# Tuning a nanobody against a bacterial four helix bundle protein

The target is a bacterial four helix bundle protein: MGQFRFEDLKIWQRACDVGDELCNVADELEKKRLYRFAEQMRGAAVSISNNIAEGSGSTSKAEFKNFLNYARRSVFECASMTAFFARKGYIDDDVRNNRLRELDEVSKMITKFSRSL

The starting nanobody, numbered sequentially along its chain: QVQLQESGGGLVQAGGSLRLSCAASGRTDDINTMGWFRQAPGTEREFVAAIHWRTGKTYYADSVKGRFTISIDKAKNTVYLQMNSLKPEDTAVYYCAAKVFNDVGWLEPYWGQGTQVTVSS

The predicted pose of the binder on its target:
Amino acid sequence: MGQFRFEDLKIWQRACDVGDELCNVADELEKKRLYRFAEQMRGAAVSISNNIAEGSGSTSKAEFKNFLNYARRSVFECASMTAFFARKGYIDDDVRNNRLRELDEVSKMITKFSRSL
Amino acid sequence: QVQLQESGGGLVQAGGSLRLSCAASGRTDDINTMGWFRQAPGTEREFVAAIHWRTGKTYYADSVKGRFTISIDKAKNTVYLQMNSLKPEDTAVYYCAAKVFNDVGWLEPYWGQGTQVTVSS
Repeated sequence: MGQFRFEDLKIWQRACDVGDELCNVADELEKKRLYRFAEQMRGAAVSISNNIAEGSGSTSKAEFKNFLNYARRSVFECASMTAFFARKGYIDDDVRNNRLRELDEVSKMITKFSRSL
Repeated sequence: QVQLQESGGGLVQAGGSLRLSCAASGRTDDINTMGWFRQAPGTEREFVAAIHWRTGKTYYADSVKGRFTISIDKAKNTVYLQMNSLKPEDTAVYYCAAKVFNDVGWLEPYWGQGTQVTVSS
């Protein structure tokens, strides 16, 4: 059993998983000396799970839903950066396609969970 | 609904070995974690071992490290506990436990009925 309620949320665990993969992308950018892009990617990636976790501490469903919307916005930010990095040739198209597929899935899971509140 | 069925308990001499099995059935699409707890008479139920379904990461109570090994067979939705070098203090009812995500994404706990392990001197 987790100590915090967000640890029991599938969307939080999946956000952590996709966040880990996006941090691997950031590590590759760092190897190319693209430090600012790497840090922007890491920040957006962690924001997905952090917004879910923060929202789970809310005392109202409306507040929780607001944080879930912020988490979903962070998913779109990650997707945009990933697509941009592929256009620049910093990552392969197969990495781009895989990450966007995972991000789309997380976005839909967040929406479904928010509607259940 | 998830049902957990334990098997493999019994009587064994100290120093011996047993292998417990727990098969999950019903709504098993989203198993997160499976594991084992045990309870001796007059004591609280205590954690023994767990395994994270997706990653295979394992966790053990200090009292069983090096002697017990947890493993899974995903095709059979089954978790195993190999218990070696058994001691009389390992005598307990062993409960299979699972944490499974429900349809809306909350983690829910499930318990088996328990299987008796008795280690004689």

All structures and binding effects here are computed rather than measured, and may be mistaken.

## Step 1: positions 103 and 107

Together, p.Asp103Asn and p.Leu107Gln in CDR3 score far below the starting design, which remains the template for further replacements. Asp103 only grazes the target's Lys112, but Leu107 packs against the target's Asp8 and shares a backbone hydrogen bond with it. The variant has no reliable pose, so its contacts cannot be read.

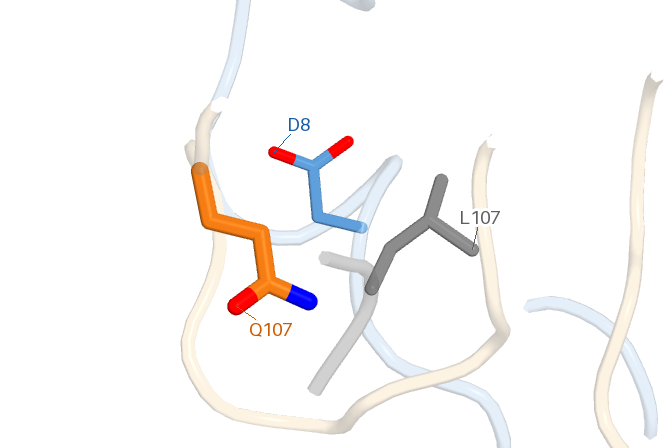
Here p.Leu107Gln is overlaid on the template's pose near Asp8, with the old side chain gray, the new one orange and target residues blue. Dashes in these pictures mark polar contacts in a single prediction; a bond that most other predictions lack is treated as absent in the text.

## Step 2: positions 54 and 106

With p.Arg54Tyr in CDR2 and p.Trp106Tyr in CDR3, predicted affinity is much higher, and this becomes the template. Arg54 made a salt bridge to the target's Asp17. Tyr54 hydrogen-bonds to Asp17 and the Gln13 backbone, and packs against Trp12, Gln13 and Asp17.

Trp106 lay against the target's Arg5, Asp8, Leu9 and Phe113. Tyr106 keeps Phe113 and adds Ser116, hydrogen-bonding to its side chain and backbone. Tyrosine probably suits these helical patches by pairing a flat packing surface with a polar tip, though neither replacement is tested alone.

The pose also shifts. The binder's Asn32 gains hydrogen bonds to Asp8 and Gln13, and His52 to the Glu7 backbone. Meanwhile, its Val104 stops packing on Ser116, and Gly105 and Leu107 lose their backbone bonds to Lys10 and Asp8, respectively.

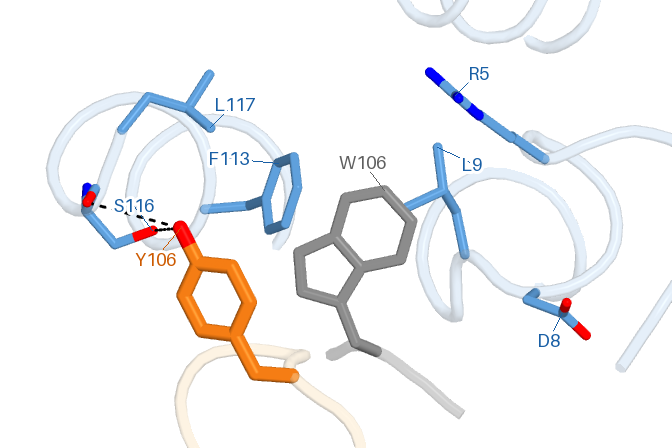
The p.Trp106Tyr replacement is shown with the target's Asp8, Leu9, Phe113 and Ser116.

## Step 3: positions 59 and 107

Combining p.Tyr59Gln in CDR2 with p.Leu107Glu is predicted to weaken binding sharply. The template's Tyr59 packs on the target's Met1 and bonds to its backbone, while Leu107 now just brushes Asp8. A glutamate there might repel Asp8, but no dependable pose emerges to confirm it.

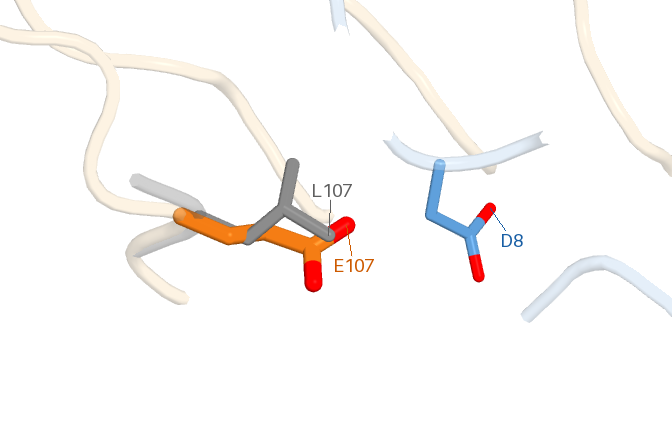
The p.Leu107Glu replacement is overlaid on the template's pose beside the target's Asp8.

## Step 4: positions 32 and 59

The pair p.Asn32Asp, in CDR1, and p.Tyr59Gly scores far below the template. Asn32 hydrogen-bonds to the target's Asp8 and Gln13. Aspartate cannot donate such bonds and may repel Asp8, while glycine removes the ring that rests on Met1. The resulting pose is too uncertain to separate these effects.

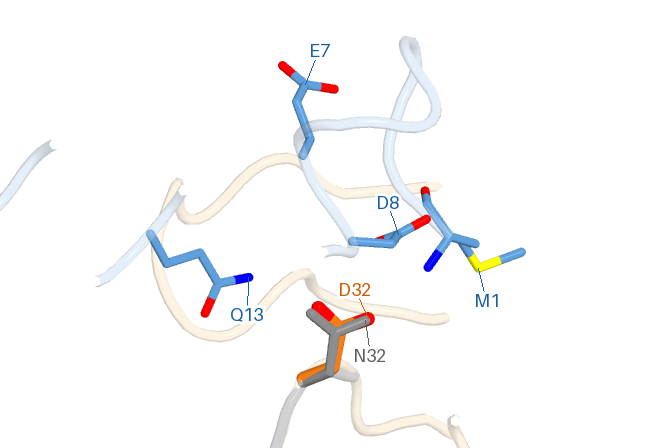
The p.Asn32Asp replacement is laid onto the template's pose near the target's Asp8 and Gln13.

## Step 5: positions 33, 105 and 107

Predicted binding is greatly reduced by p.Thr33Ser, p.Gly105Leu and p.Leu107Ser. Thr33, in CDR1, packs on the target's Met1 and bonds to its backbone, whereas Gly105 and Leu107 only skim Phe113 and Asp8. Serine gives up threonine's methyl group, and replacing glycine could strain CDR3, but the variant cannot be placed reliably.

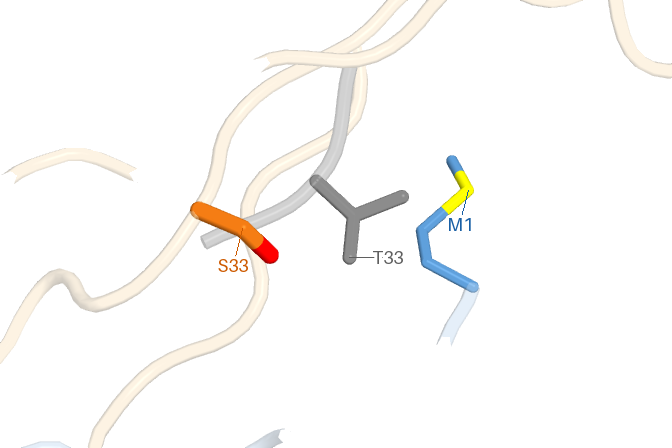
The p.Thr33Ser replacement is shown beside the target's Met1.

## Step 6: positions 57, 59 and 101

Introducing p.Lys57Tyr, p.Tyr59Phe and p.Phe101His is predicted to diminish binding greatly, leaving no trustworthy pose. Lys57 hardly reaches the target's Gln3, and phenylalanine at 59 lacks the hydroxyl available to bond with Met1. Phe101, in CDR3, packs across the target's Asp8, Leu9, Lys10 and Gln13, a patch that a smaller, more polar histidine may cover less well.

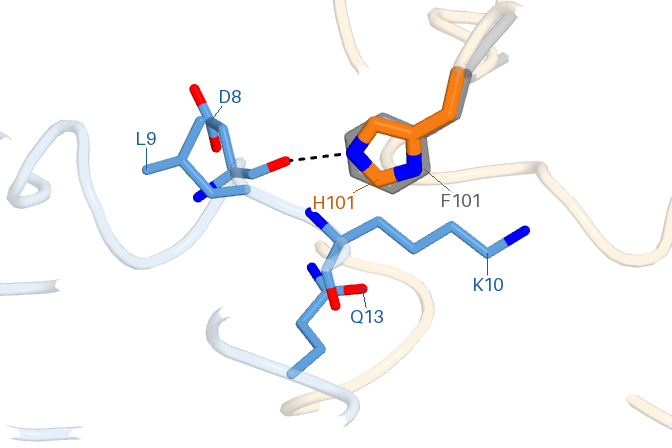
The p.Phe101His replacement is shown with the target's Asp8, Leu9, Lys10 and Gln13.

## Step 7: positions 33, 101 and 107

With p.Thr33Asn, p.Phe101Met and p.Leu107Ile, predicted affinity is far lower. These alter the hydrogen-bond partner of the target's Met1, the ring over Leu9 and Lys10, and a marginal contact with Asp8. Methionine is hydrophobic but flexible, so phenylalanine's rigid shape may matter, although the uncertain pose leaves the cause open.

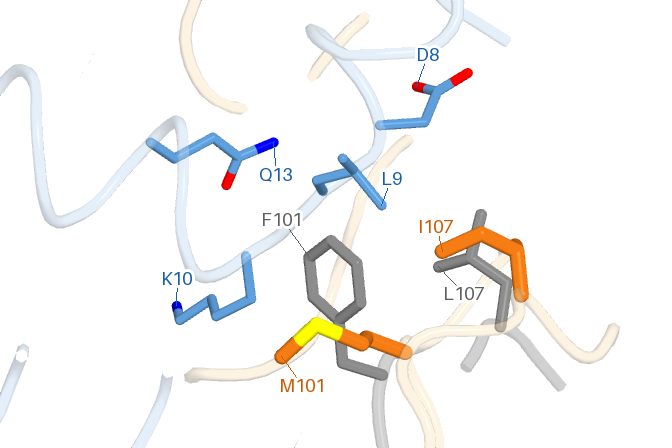
The p.Phe101Met and p.Leu107Ile replacements are overlaid on the template's pose near the target's Asp8, Leu9, Lys10 and Gln13.

## Step 8: positions 55, 57 and 59

In CDR2, p.Thr55Leu, p.Lys57Ser and p.Tyr59Gly are predicted to boost binding, and the variant becomes the template. Thr55 scarcely met the target's Glu7, whereas Leu55 packs against Glu7 and Trp12. Ser57 has no consistent contact, and Gly59 only grazes Met1.

Leucine's nonpolar surface against the tryptophan is a plausible source of the gain, but it is not isolated. Tyr59 is dispensable here, which points toward p.Asn32Asp as the problem in step 4.

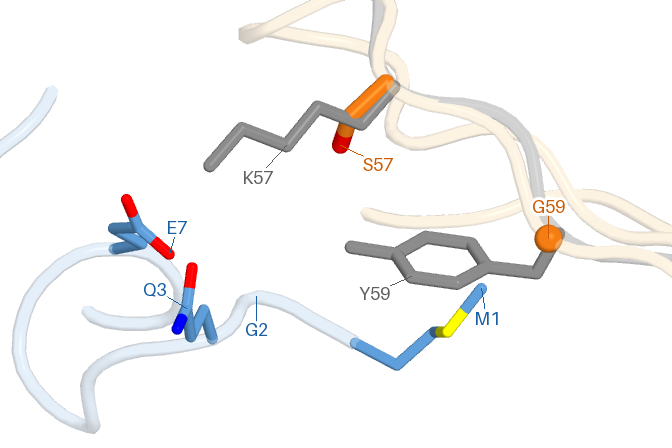
The p.Tyr59Gly and p.Lys57Ser replacements are shown with the target's Met1, Gly2, Gln3 and Glu7.

## Step 9: positions 32, 54 and 104

A variant carrying p.Asn32Leu, p.Tyr54Lys and p.Val104Tyr scores far below the new template and has no convincing pose. Leucine cannot reproduce Asn32's bonds to the target's Asp8 and Gln13. Lysine might pair with Asp17 but lacks Tyr54's ring, and tyrosine adds bulk where Val104 lightly touches Lys112, Phe113 and Ser116.

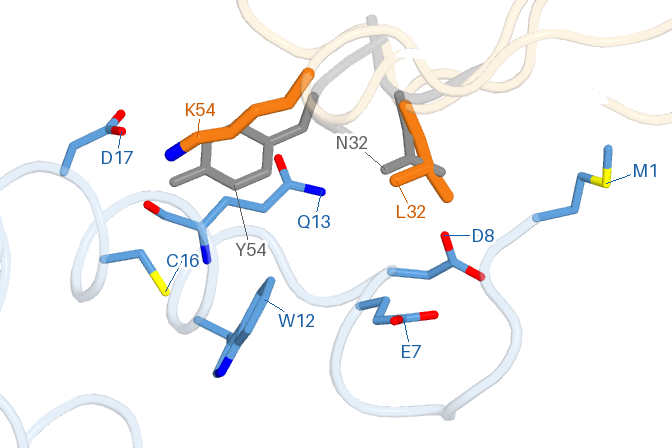
The p.Tyr54Lys and p.Asn32Leu replacements are laid onto the template's pose near the target's Asp8, Trp12, Gln13 and Asp17.

## Step 10: positions 30 and 55

Pairing p.Asp30Thr in CDR1 with p.Leu55Tyr is predicted to weaken binding substantially. Threonine cannot keep Asp30's salt bridge to the target's Lys10, and tyrosine may be too large for Leu55's place against Glu7 and Trp12. Without a reliable pose, either could be responsible.

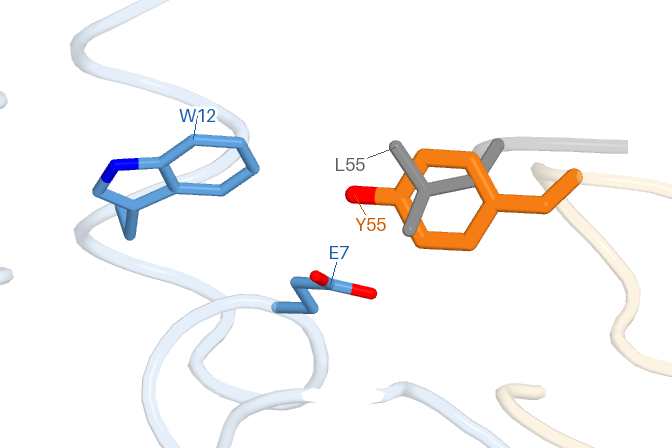
The p.Leu55Tyr replacement is shown with the target's Glu7 and Trp12.

## Step 11: positions 33 and 101

Predicted binding is much reduced with p.Thr33Gly and p.Phe101Leu, and the pose is unresolved. Glycine removes the hydroxyl available to bond with the target's Met1 backbone. Leucine stays nonpolar but offers Leu9 and Lys10 no flat face, again hinting that the ring matters.

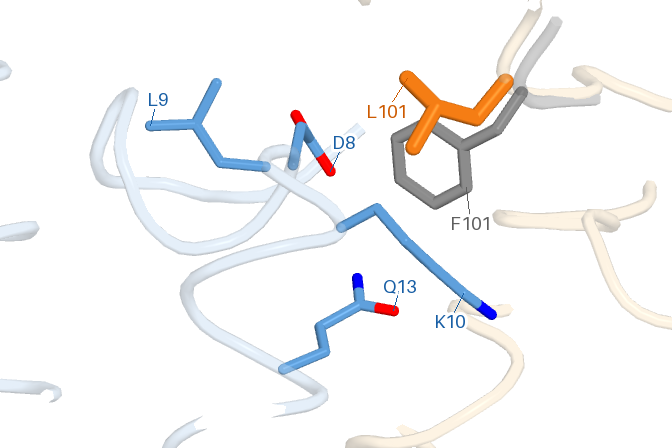
The p.Phe101Leu replacement is overlaid on the template's pose with the target's Asp8, Leu9, Lys10 and Gln13.

## Step 12: positions 101, 103 and 104

The CDR3 combination p.Phe101Gln, p.Asp103Glu and p.Val104Met scores far below the template. Asp103 bonds to the target's Lys112 through its backbone, which glutamate could in principle still do, and Val104 makes only faint contact. Losing Phe101's packing is therefore the likelier explanation, though no firm pose supports it.

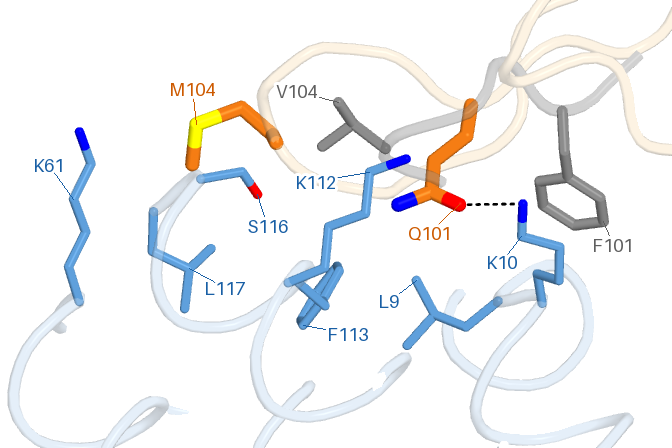
The p.Phe101Gln and p.Val104Met replacements are shown with the target's Leu9, Lys10, Lys112, Phe113 and Ser116.

## Step 13: positions 54, 103 and 106

Predicted affinity is much lower for p.Tyr54Ile, p.Asp103Pro and p.Tyr106Phe. The tyrosines give up the hydroxyls suited to the target's Asp17 and Ser116, and proline restricts the backbone that bonds to Lys112. Any of these could matter, and the variant has no dependable placement.

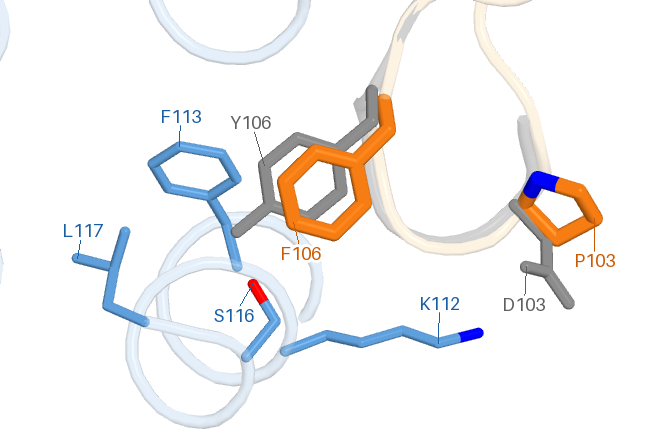
The p.Tyr106Phe and p.Asp103Pro replacements are overlaid on the template's pose near the target's Lys112, Phe113 and Ser116.

## Step 14: positions 52, 104 and 106

Together, p.His52Phe, p.Val104Ile and p.Tyr106Ser are predicted to diminish binding steeply. His52, in CDR2, packs on the target's Met1 and bonds to Asp8 and the Glu7 backbone, using ring nitrogens that phenylalanine lacks. Serine is probably too short to replace Tyr106 at Phe113 and Ser116, while isoleucine slightly enlarges a peripheral residue. The pose is again unreliable.

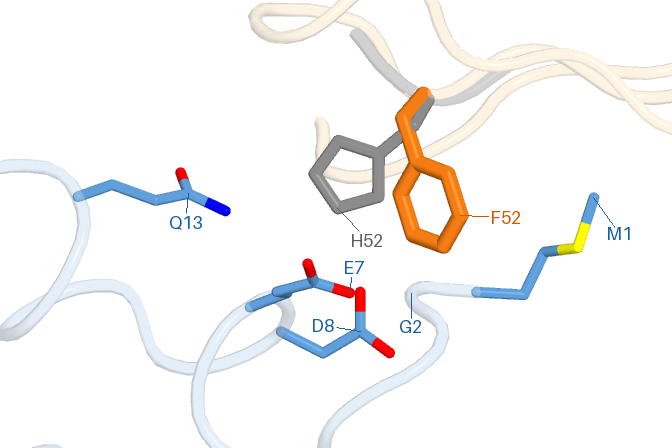
The p.His52Phe replacement is laid onto the template's pose near the target's Met1, Glu7 and Asp8.

## Step 15: positions 104 and 106

With p.Val104Arg and p.Tyr106Phe, the design scores far below the template. Arg104, like valine, only brushes the target's Phe113 and Ser116. Phe106 loses tyrosine's hydrogen bonds and packing, keeping just a faint touch on Ser116, and the binder's Asp29 loses its backbone bond to Lys10. The hydroxyl may hold the ring in place, although arginine could also contribute to the drop.

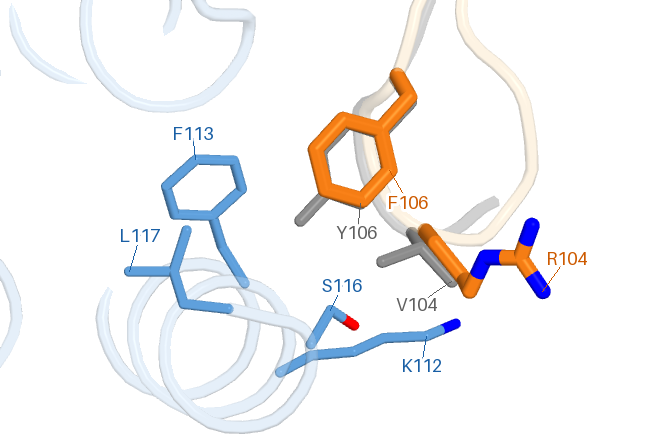
The p.Tyr106Phe and p.Val104Arg replacements are shown with the target's Lys112, Phe113, Ser116 and Leu117.

## Step 16: positions 54 and 104

Predicted binding is strongly reduced by p.Tyr54Leu and p.Val104Ile. Ile104 keeps valine's light contacts. Leu54, however, packs only on the target's Gln13, losing Trp12, Asp17 and tyrosine's hydrogen bonds, which makes position 54 the probable cause.

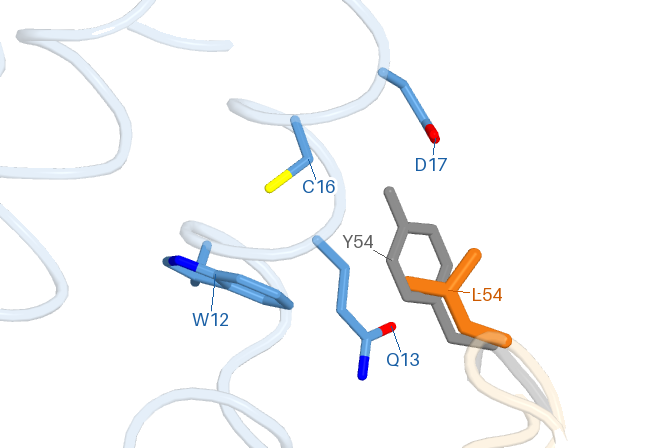
The p.Tyr54Leu replacement is shown with the target's Trp12, Gln13, Cys16 and Asp17.

## What the predictions favor

The best design is the template from step 8, carrying p.Arg54Tyr, p.Thr55Leu, p.Lys57Ser, p.Tyr59Gly and p.Trp106Tyr. It scores far above the start, with a moderately confident predicted interface.

Its sequence is: QVQLQESGGGLVQAGGSLRLSCAASGRTDDINTMGWFRQAPGTEREFVAAIHWYLGSTGYADSVKGRFTISIDKAKNTVYLQMNSLKPEDTAVYYCAAKVFNDVGYLEPYWGQGTQVTVSS

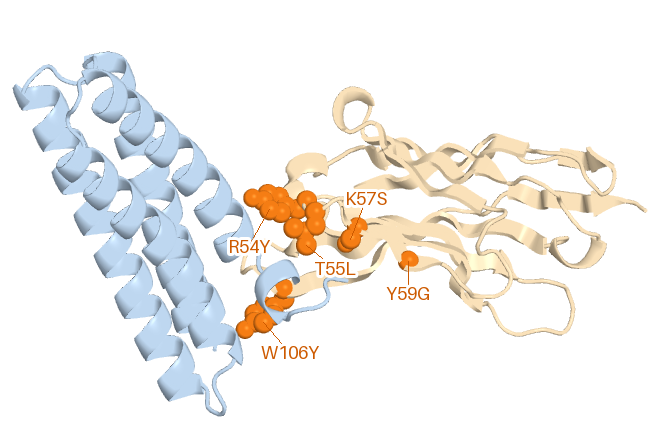
The final complex shows the target in pale blue and the binder in pale orange, with side chains that differ from the start as orange spheres.

The predictions favor tyrosines at binder positions 54 and 106, combining packing with hydrogen bonds on the target's Trp12, Gln13 and Asp17 patch and its Phe113 and Ser116 patch. They also favor phenylalanine at 101 across Leu9 and Lys10, and a medium-sized nonpolar residue at 55 against Trp12.

Around these, the modelled interface uses the binder's Asp30 to pair with Lys10, Asn32 and His52 to bond with Asp8, and Thr33 to reach the Met1 backbone. Positions 57 and 59 can be small. Because replacements always come in groups, these individual preferences are inferences. With that caveat, avoid stripping the ring or hydroxyl from either tyrosine, replacing Phe101, or putting negative charge beside the target's Asp8.